# Fitting a nanobody to a MafI family immunity protein

The target is a MafI family immunity protein from Weeksellaceae, or possibly one domain of it. Its site consists mostly of strands, with hydrophobic side chains bordered by acidic ones.

Target sequence: MNNLSIQIALDFVECTKEQKEKFLTHLEDLNWKPLNPNKLWIAEFIDVENKEDKLINIEKELIFAKEISNLYELDYAIIADDEIYFNQLT

Starting nanobody: QVQLQESGGGLVQPGGSLRLSCAASGFTFSRSMMSWVRQAPGEGREWVSSILIQFDIIYYADSVKGRFTIARDNVKNTLYLLMDSLKSDDTAVYYCARQKNYRAGISWGQGTQVTVSS

This is the structural model for those sequences.
């Protein structure tokens, strides 16, 4: 049984308050909880059999949230155990 | 394009200190993961420390924790490695490295020699 606690760090580059709020509402609907205001979110995943597939799925969720919120640019880092998966979406 | 130029290496006695610098250009410094990696004679490259600059996320190899400090100056686009309590095992060529995102290839500097010898 592999439980995986994942944090994401987000930087909302040049966006409106409405765009940011729409993005974050989507993350909250996916059970991401703020750990540090406007910086870090955390989610717990139970019985993760393939860590890499979970990370890819999280990236797809971030891409979708960016698209529906009309964010122009989003920088992120996904932190899983002691590994960092960082990227910039434009 | 990406340019990384290390400096500050030299000969130092055990227990001594050095500050390495890496002057960076040709990319957005603040949105990069920057790393120090070292290579001792006859050895493979050994990761030393990394900083994901935008988020201030810092990691150290166990062999250098408590002795080395990674730092940066976003105005000068310069990465630093402050090395204290140096040991003979720290003798190596130290490379500055940059990664644009976790899927991108790594850009390397030319290296600076650090020699710890009594």
């Amino acid at each position: 049984m592999n439980n995986l606690s994942i944090q994401i760090a987000l930087d909302f580059v040049e966006c409106t308050k409405e765009q940011k709020e729409k993005f974050l509402t989507h993350l909250e609907d996916l059970n991401w909880k703020p750990l540090n205001p406007n910086k870090l979110w955390i989610a717990e995943f139970i019985d993760v059999e393939n860590k890499e597939d979970k990370l890819i799925n999280i990236e797809k969720e971030l891409i979708f949230a960016k698209e529906i919120s009309n964010l122009y640019e989003l920088d992120y880092a996904i932190i899983a155990d002691d590994e960092i998966y960082f990227n910039q979406l434009t | 394009q990406v340019q990384l130029q290390e400096s500050g290496g030299g000969l130092v006695q055990p227990g001594g200190s050095l500050r390495l610098s890496c002057a960076a250009s040709g990319f957005t410094f603040s949105r990069s993961m920057m790393s120090w990696v070292r290579q001792a004679p006859g050895e493979g490259r050994e990761w030393v420390s990394s900083i994901l600059i935008q988020f201030d996320i810092i990691y150290y190899a166990d062999s250098v924790k408590g002795r080395f400090t990674i730092a940066r100056d976003n105005v000068k686009n310069t990465l630093y490695l402050l090395m204290d309590s140096l040991k003979s095992d720290d003798t190596a060529v130290y490379y500055c490295a940059r990664q644009k995102n976790y899927r991108a290839g790594i850009s390397w500097g030319q290296g600076t020699q650090v020699t710890v010898s009594s």

All structures and outcomes here are model predictions, not experimental results. Each round makes swaps in the reference, the best design so far. Numbering is sequential along each chain and follows no antibody scheme.

## Asn101→Leu and Tyr102→Leu

Is predicted binding enhanced by Asn101→Leu and Tyr102→Leu in CDR3?

No, it is greatly diminished, and no reliable pose emerges. In the reference, Asn101 touches target Phe86 and Asn87, while Tyr102 lies against target Tyr85 and Phe86 and hydrogen-bonds to Glu59. Two leucines may remove useful polar and aromatic contacts.

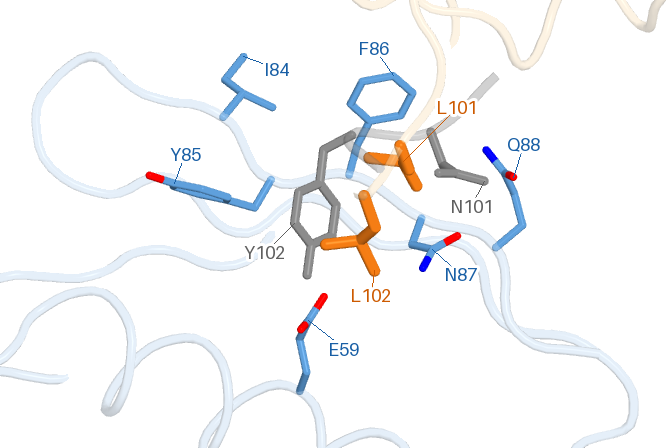
Asn101→Leu and Tyr102→Leu near target Glu59, Phe86 and Asn87, with old side chains gray, new ones orange and target residues blue. The close-ups each come from a single predicted structure, whose polar contacts are dashed; the discussion ignores those that don't recur across predictions.

## Ile57→Lys and Tyr59→Asp

What's the verdict on Ile57→Lys and Tyr59→Asp in CDR2?

Unfavorable: predicted binding is much weaker, with no dependable placement. Both original residues touch target Ile84, and Ile57 also reaches target Ile79. Charges probably suit this greasy patch poorly.

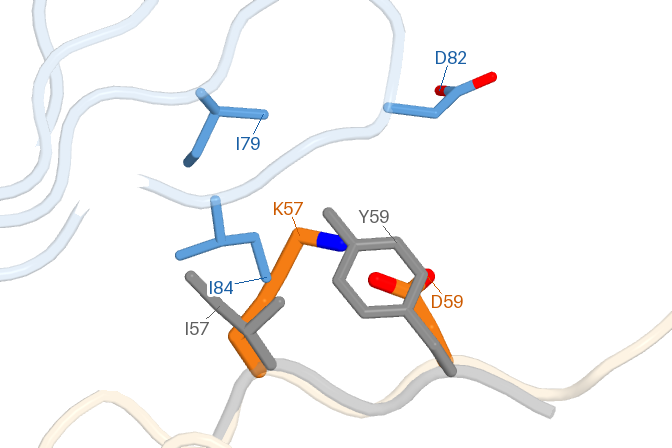
Ile57→Lys and Tyr59→Asp beside target Ile79, Asp82 and Ile84.

## Phe55→Leu and Arg103→Leu

With Phe55→Leu and Arg103→Leu, does the nanobody bind more tightly than the reference?

No, it is predicted to bind far less tightly, and its pose is uncertain. CDR2's Phe55 covers target Ala9 to Asp11 and Asp75 to Ala77, while CDR3's Arg103 salt-bridges target Glu59. Leucine cannot make that bridge, though neither swap is tested alone.

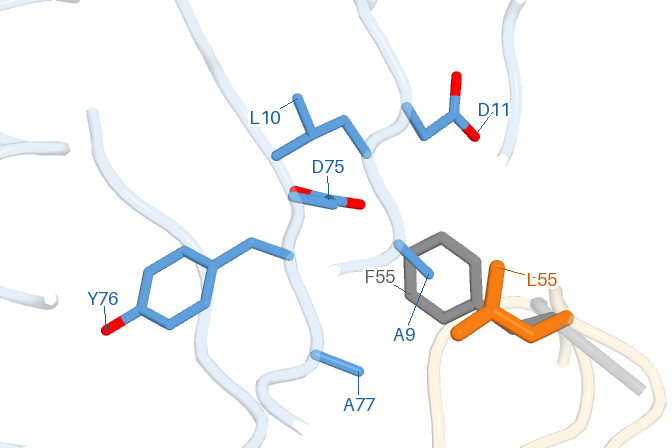
Phe55→Leu beside target Ala9, Asp11, Asp75 and Ala77.

## Ile57→Leu and Tyr102→Trp

Could Ile57→Leu and Tyr102→Trp cost the binder some grip?

No, the predicted grip tightens, and this becomes the reference. Leu57 still touches target Ile79 and Ile84. Trp102 keeps the packing against target Tyr85 and Phe86 and the backbone pairing with Phe86, but hydrogen-bonds to Tyr76 instead of Glu59. Its larger ring may fit better, although either swap could explain the gain.

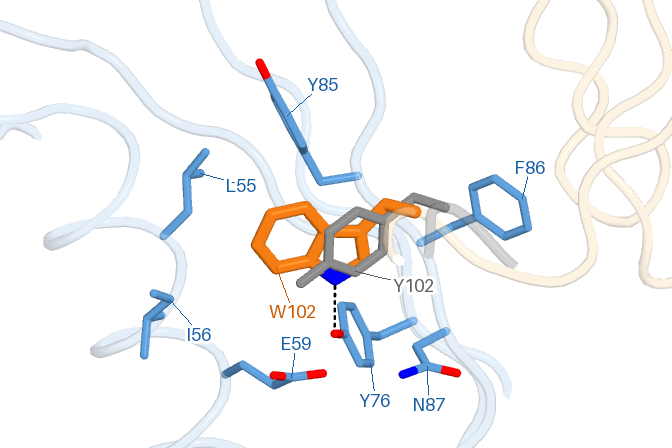
Tyr102→Trp among target Glu59, Tyr76, Tyr85 and Phe86.

## Gln54→Arg and Asn101→Ser

Is binding better, worse or the same with Gln54→Arg and Asn101→Ser?

About the same in the prediction, so the reference stays. In CDR2, Arg54 replaces hydrogen bonds to target Asp11 and Asp75 with salt bridges. Ser101 still touches target Asn87 but loses the hydrogen bond, so the effects may cancel.

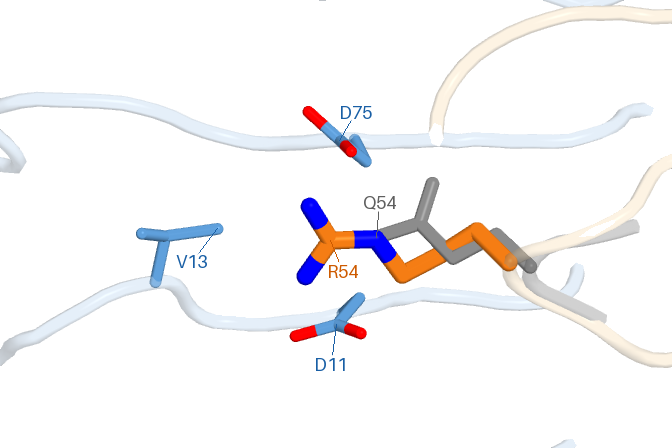
Gln54→Arg near target Asp11, Val13 and Asp75.

## Arg31→His and Trp102→Phe

Do Arg31→His and Trp102→Phe enhance binding?

No, predicted binding drops sharply, leaving no trustworthy pose. CDR1's Arg31 salt-bridges target Glu73 and Asp75, a job that mostly neutral histidine probably does poorly. Phenylalanine also cannot supply Trp102's hydrogen bond to target Tyr76.

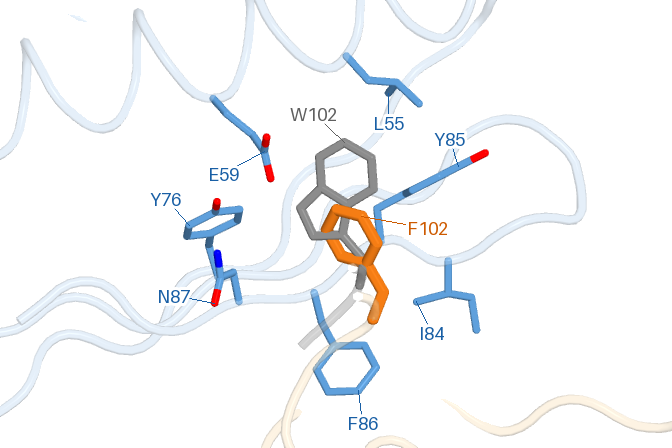
Trp102→Phe among target Tyr76, Tyr85 and Phe86.

## Arg31→Gly and Met33→Gln

What's the verdict on Arg31→Gly and Met33→Gln in CDR1?

Unfavorable: modelled binding is far weaker, and the placement is unclear. Glycine removes the charge facing target Glu73 and Asp75, while glutamine adds polarity where Met33 meets target Ile84 and Phe86. Either could hurt.

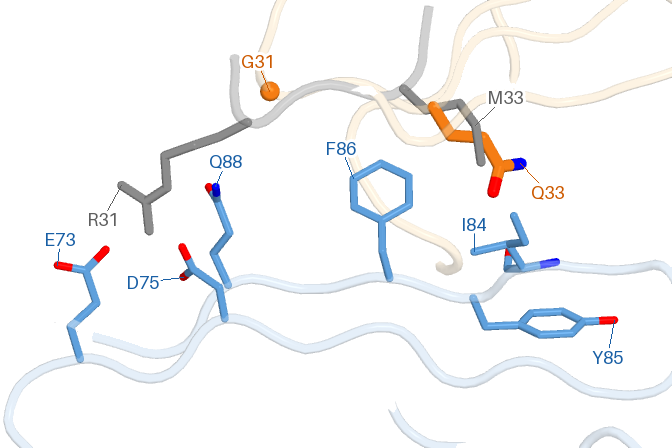
Arg31→Gly and Met33→Gln near target Glu73, Asp75, Ile84 and Phe86.

## Gln54→Pro and Leu57→Ile

Do Gln54→Pro and Leu57→Ile make binding tighter?

No, it is predicted to be much looser, without a settled pose. Ile57 is tolerated in the starting design, so suspicion falls on proline. It constrains the backbone and cannot reproduce Gln54's hydrogen bonds to target Asp11 and Asp75.

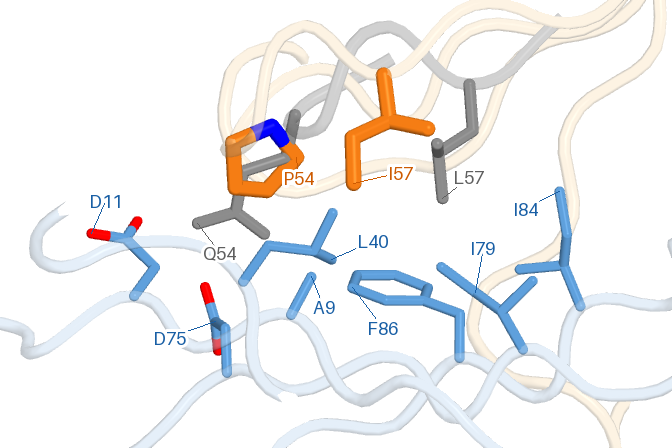
Gln54→Pro and Leu57→Ile near target Asp11, Asp75, Ile79 and Ile84.

## Gln54→Tyr and Trp102→Phe

Could Gln54→Tyr and Trp102→Phe loosen the grip?

Yes, the computed grip loosens greatly, and no convincing complex forms. Tyrosine may fit poorly by target Asp11 and Asp75, while phenylalanine lacks the ring nitrogen for bonding to target Tyr76.

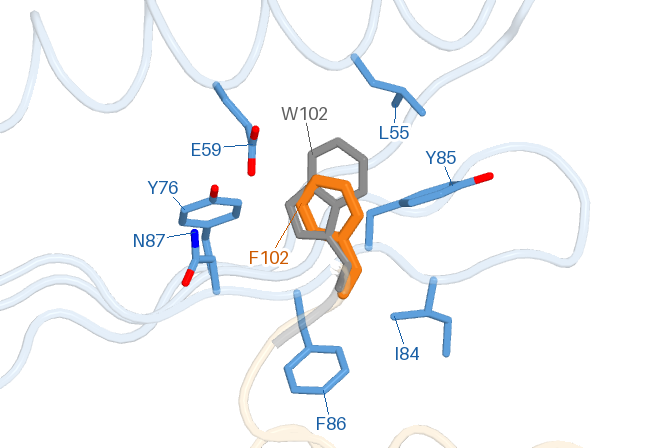
Trp102→Phe beside target Glu59, Tyr76 and Phe86.

## Gln54→Arg and Asn101→Leu

Is the variant with Gln54→Arg and Asn101→Leu better, worse or the same?

Far worse for predicted binding, with no reliable pose. It differs from the tolerated Arg54 and Ser101 variant only at position 101, which implicates leucine. The spot beside target Asn87 seems to prefer a small polar side chain.

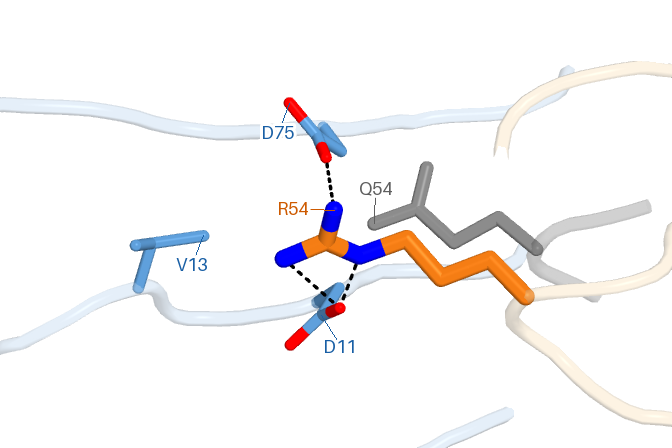
Gln54→Arg beside target Asp11, Val13 and Asp75.

## Phe55→Met and Asn101→Tyr

Is binding enhanced by Phe55→Met and Asn101→Tyr?

No, modelled binding is greatly diminished, and the pose is doubtful. Methionine replaces a ring spanning two target strands, and tyrosine may be too bulky where Asn101 hydrogen-bonds to target Asn87. Their effects cannot be separated.

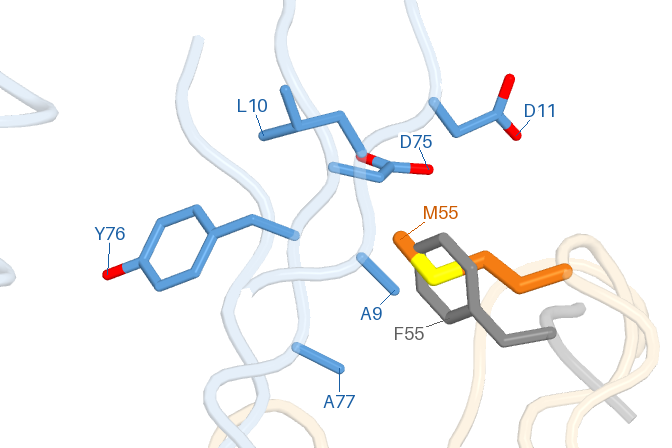
Phe55→Met near target Ala9, Asp11, Asp75 and Ala77.

## Gln54→Arg and Tyr59→Trp

What's the verdict on Gln54→Arg and Tyr59→Trp?

Favorable: predicted binding is stronger, and both swaps join the reference. Arg54 salt-bridges target Asp11 and Asp75, while Trp59 keeps contact with target Ile84 but not Asp82. Elsewhere, binder Gln99 reaches target Phe86, binder Leu57 leaves target Ile84, and Trp102's hydrogen bond moves from target Tyr76 to Glu59. Arg54 brings no gain alongside Ser101, so the combination may matter.

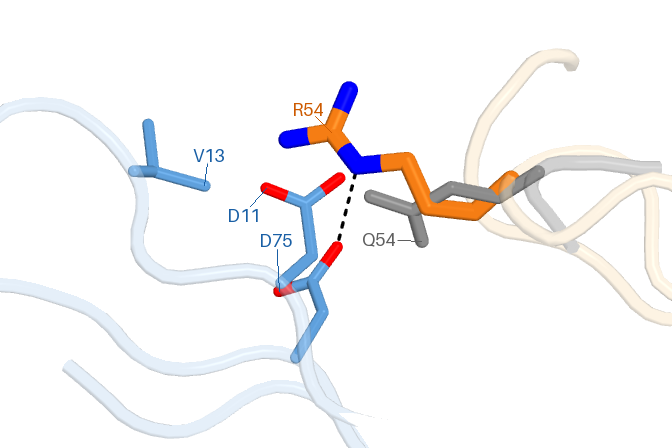
Gln54→Arg with target Asp11, Val13 and Asp75.

## Arg31→Phe and Leu52→Tyr

With Arg31→Phe and Leu52→Tyr, does the nanobody bind more tightly?

No, far less tightly in the model, which cannot place it with confidence. Phenylalanine cannot salt-bridge target Glu73 and Asp75, and tyrosine may crowd target Phe86 where CDR2's Leu52 rests.

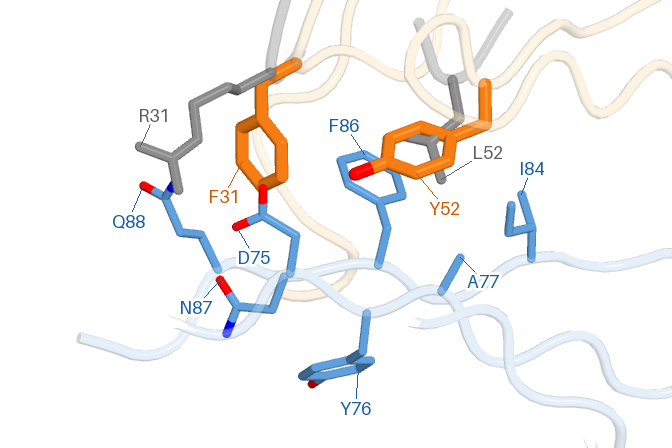
Arg31→Phe and Leu52→Tyr near target Asp75, Phe86 and Gln88.

## Arg31→Lys and Arg54→Pro

Could Arg31→Lys and Arg54→Pro cost some grip?

Yes, the predicted grip loosens severely, with no clear pose. Lysine keeps the charge facing target Glu73 and Asp75 but changes its geometry. Proline forfeits the salt bridges to target Asp11 and Asp75 and may distort CDR2.

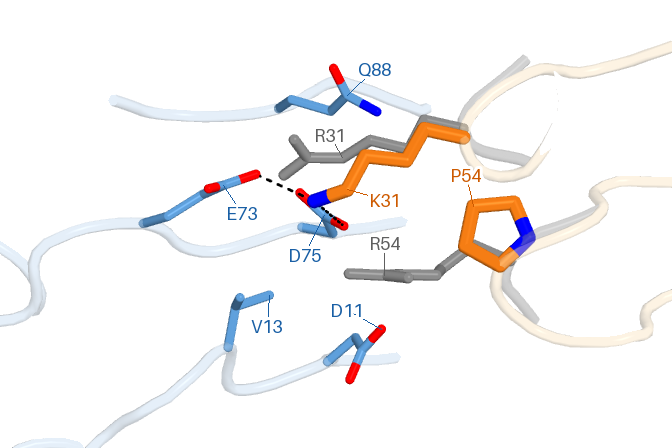
Arg31→Lys and Arg54→Pro near target Asp11, Glu73 and Asp75.

## Phe55→Leu and Gly105→Pro

Is binding better, worse or the same with Phe55→Leu and Gly105→Pro?

Better, the model predicts, and both swaps carry forward. Of the ring's contacts, Leu55 retains only target Asp11, but it adds a backbone hydrogen bond to target Lys39. Binder Leu57 reaches target Leu40, and Arg31's packing shifts from target Gln88 to Val13. Arg54 trades its bridge with target Asp75 for a hydrogen bond to Val13's backbone, and binder Gln99 leaves target Phe86.

Position 105 makes no lasting target contact before or after, so contacts cannot explain any contribution it makes. Proline might stiffen CDR3.

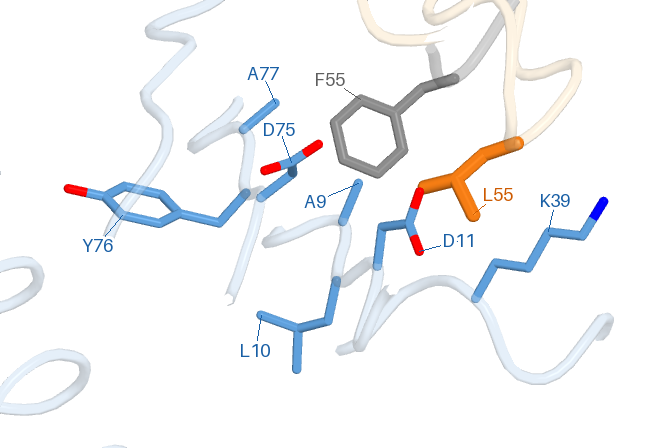
Phe55→Leu among target Asp11, Lys39 and Asp75.

## Ser50→Trp and Trp102→Glu

Do Ser50→Trp and Trp102→Glu enhance binding?

No, predicted binding falls steeply, and the placement is unreliable. CDR2's Ser50 only grazes target Ile84 and may lack room for a tryptophan. Glu102 gives up aromatic packing against target Tyr85 and probably repels target Glu59.

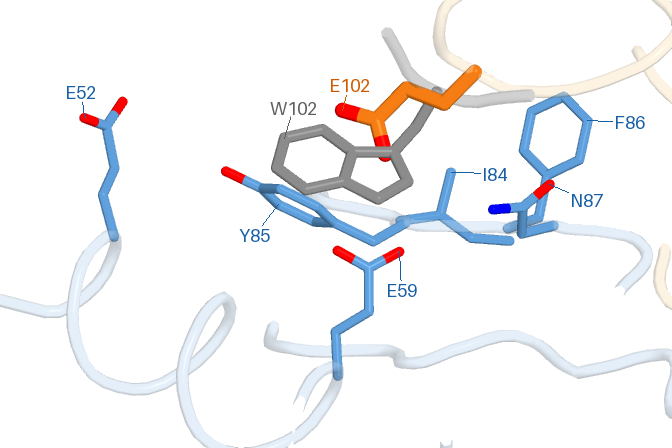
Trp102→Glu near target Glu59, Tyr85 and Phe86.

## Leu52→Tyr and Arg54→Trp

What's the verdict on Leu52→Tyr and Arg54→Trp?

Unfavorable: computed binding is much weaker, without a credible pose. Arg54 salt-bridges target Asp11 and bonds to Val13's backbone, a combination uncharged tryptophan cannot match. Tyrosine may again crowd target Phe86.

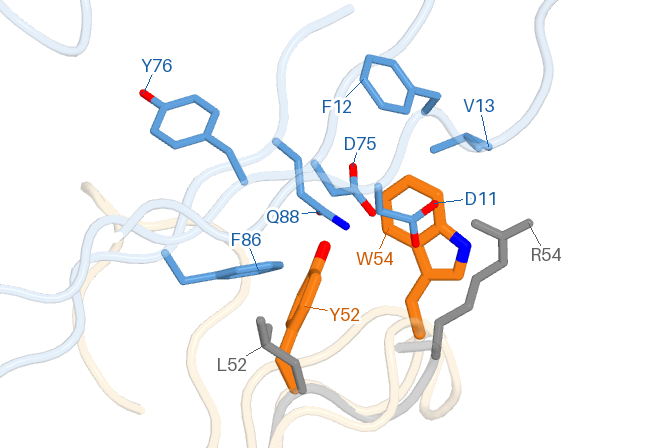
Leu52→Tyr and Arg54→Trp near target Asp11, Val13 and Phe86.

## The resulting design

The best design carries Gln54→Arg, Phe55→Leu, Ile57→Leu, Tyr59→Trp, Tyr102→Trp and Gly105→Pro. It is predicted to bind far better than the start, with moderate confidence in its interface.

Final sequence: QVQLQESGGGLVQPGGSLRLSCAASGFTFSRSMMSWVRQAPGEGREWVSSILIRLDLIWYADSVKGRFTIARDNVKNTLYLLMDSLKSDDTAVYYCARQKNWRAPISWGQGTQVTVSS

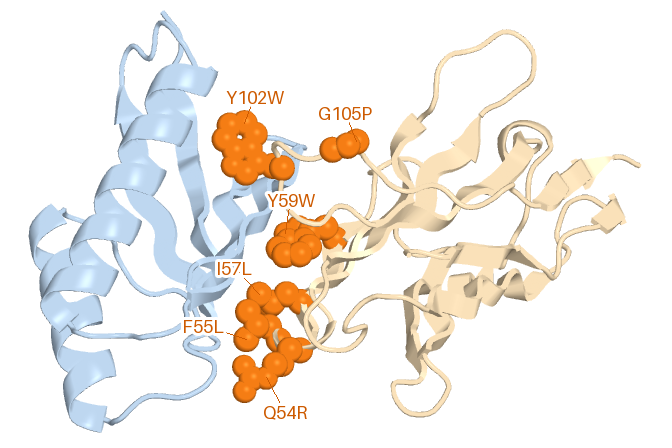
The whole complex, with the target pale blue, the binder pale orange and side chains that differ from the start as orange spheres.

## What does this target want from a binder?

The predictions favor positive charges around a hydrophobic center. Binder Arg31 pairs with target Glu73 and Asp75, Arg54 with target Asp11, and Arg103 with target Glu59. Binder Met33, Leu52 and Trp59 cover the target's Ile79, Ile84 and Phe86 patch, while binder Leu55 and Leu57 lie by target Lys39. In CDR3, the predictions favor a small polar residue at 101 and, at 102, a large aromatic that can hydrogen-bond, its backbone paired with target Phe86.

They disfavor variants that replace binder Arg31 or Arg103, add polarity at 33 or charges at 57 and 59, enlarge 50, 52 or 101, put proline or aromatics at 54, or put leucine, phenylalanine or glutamate at 102. Because the swaps come in pairs, most of these preferences are inferences, and context counts: Phe55→Leu appears in both a large predicted loss and a gain.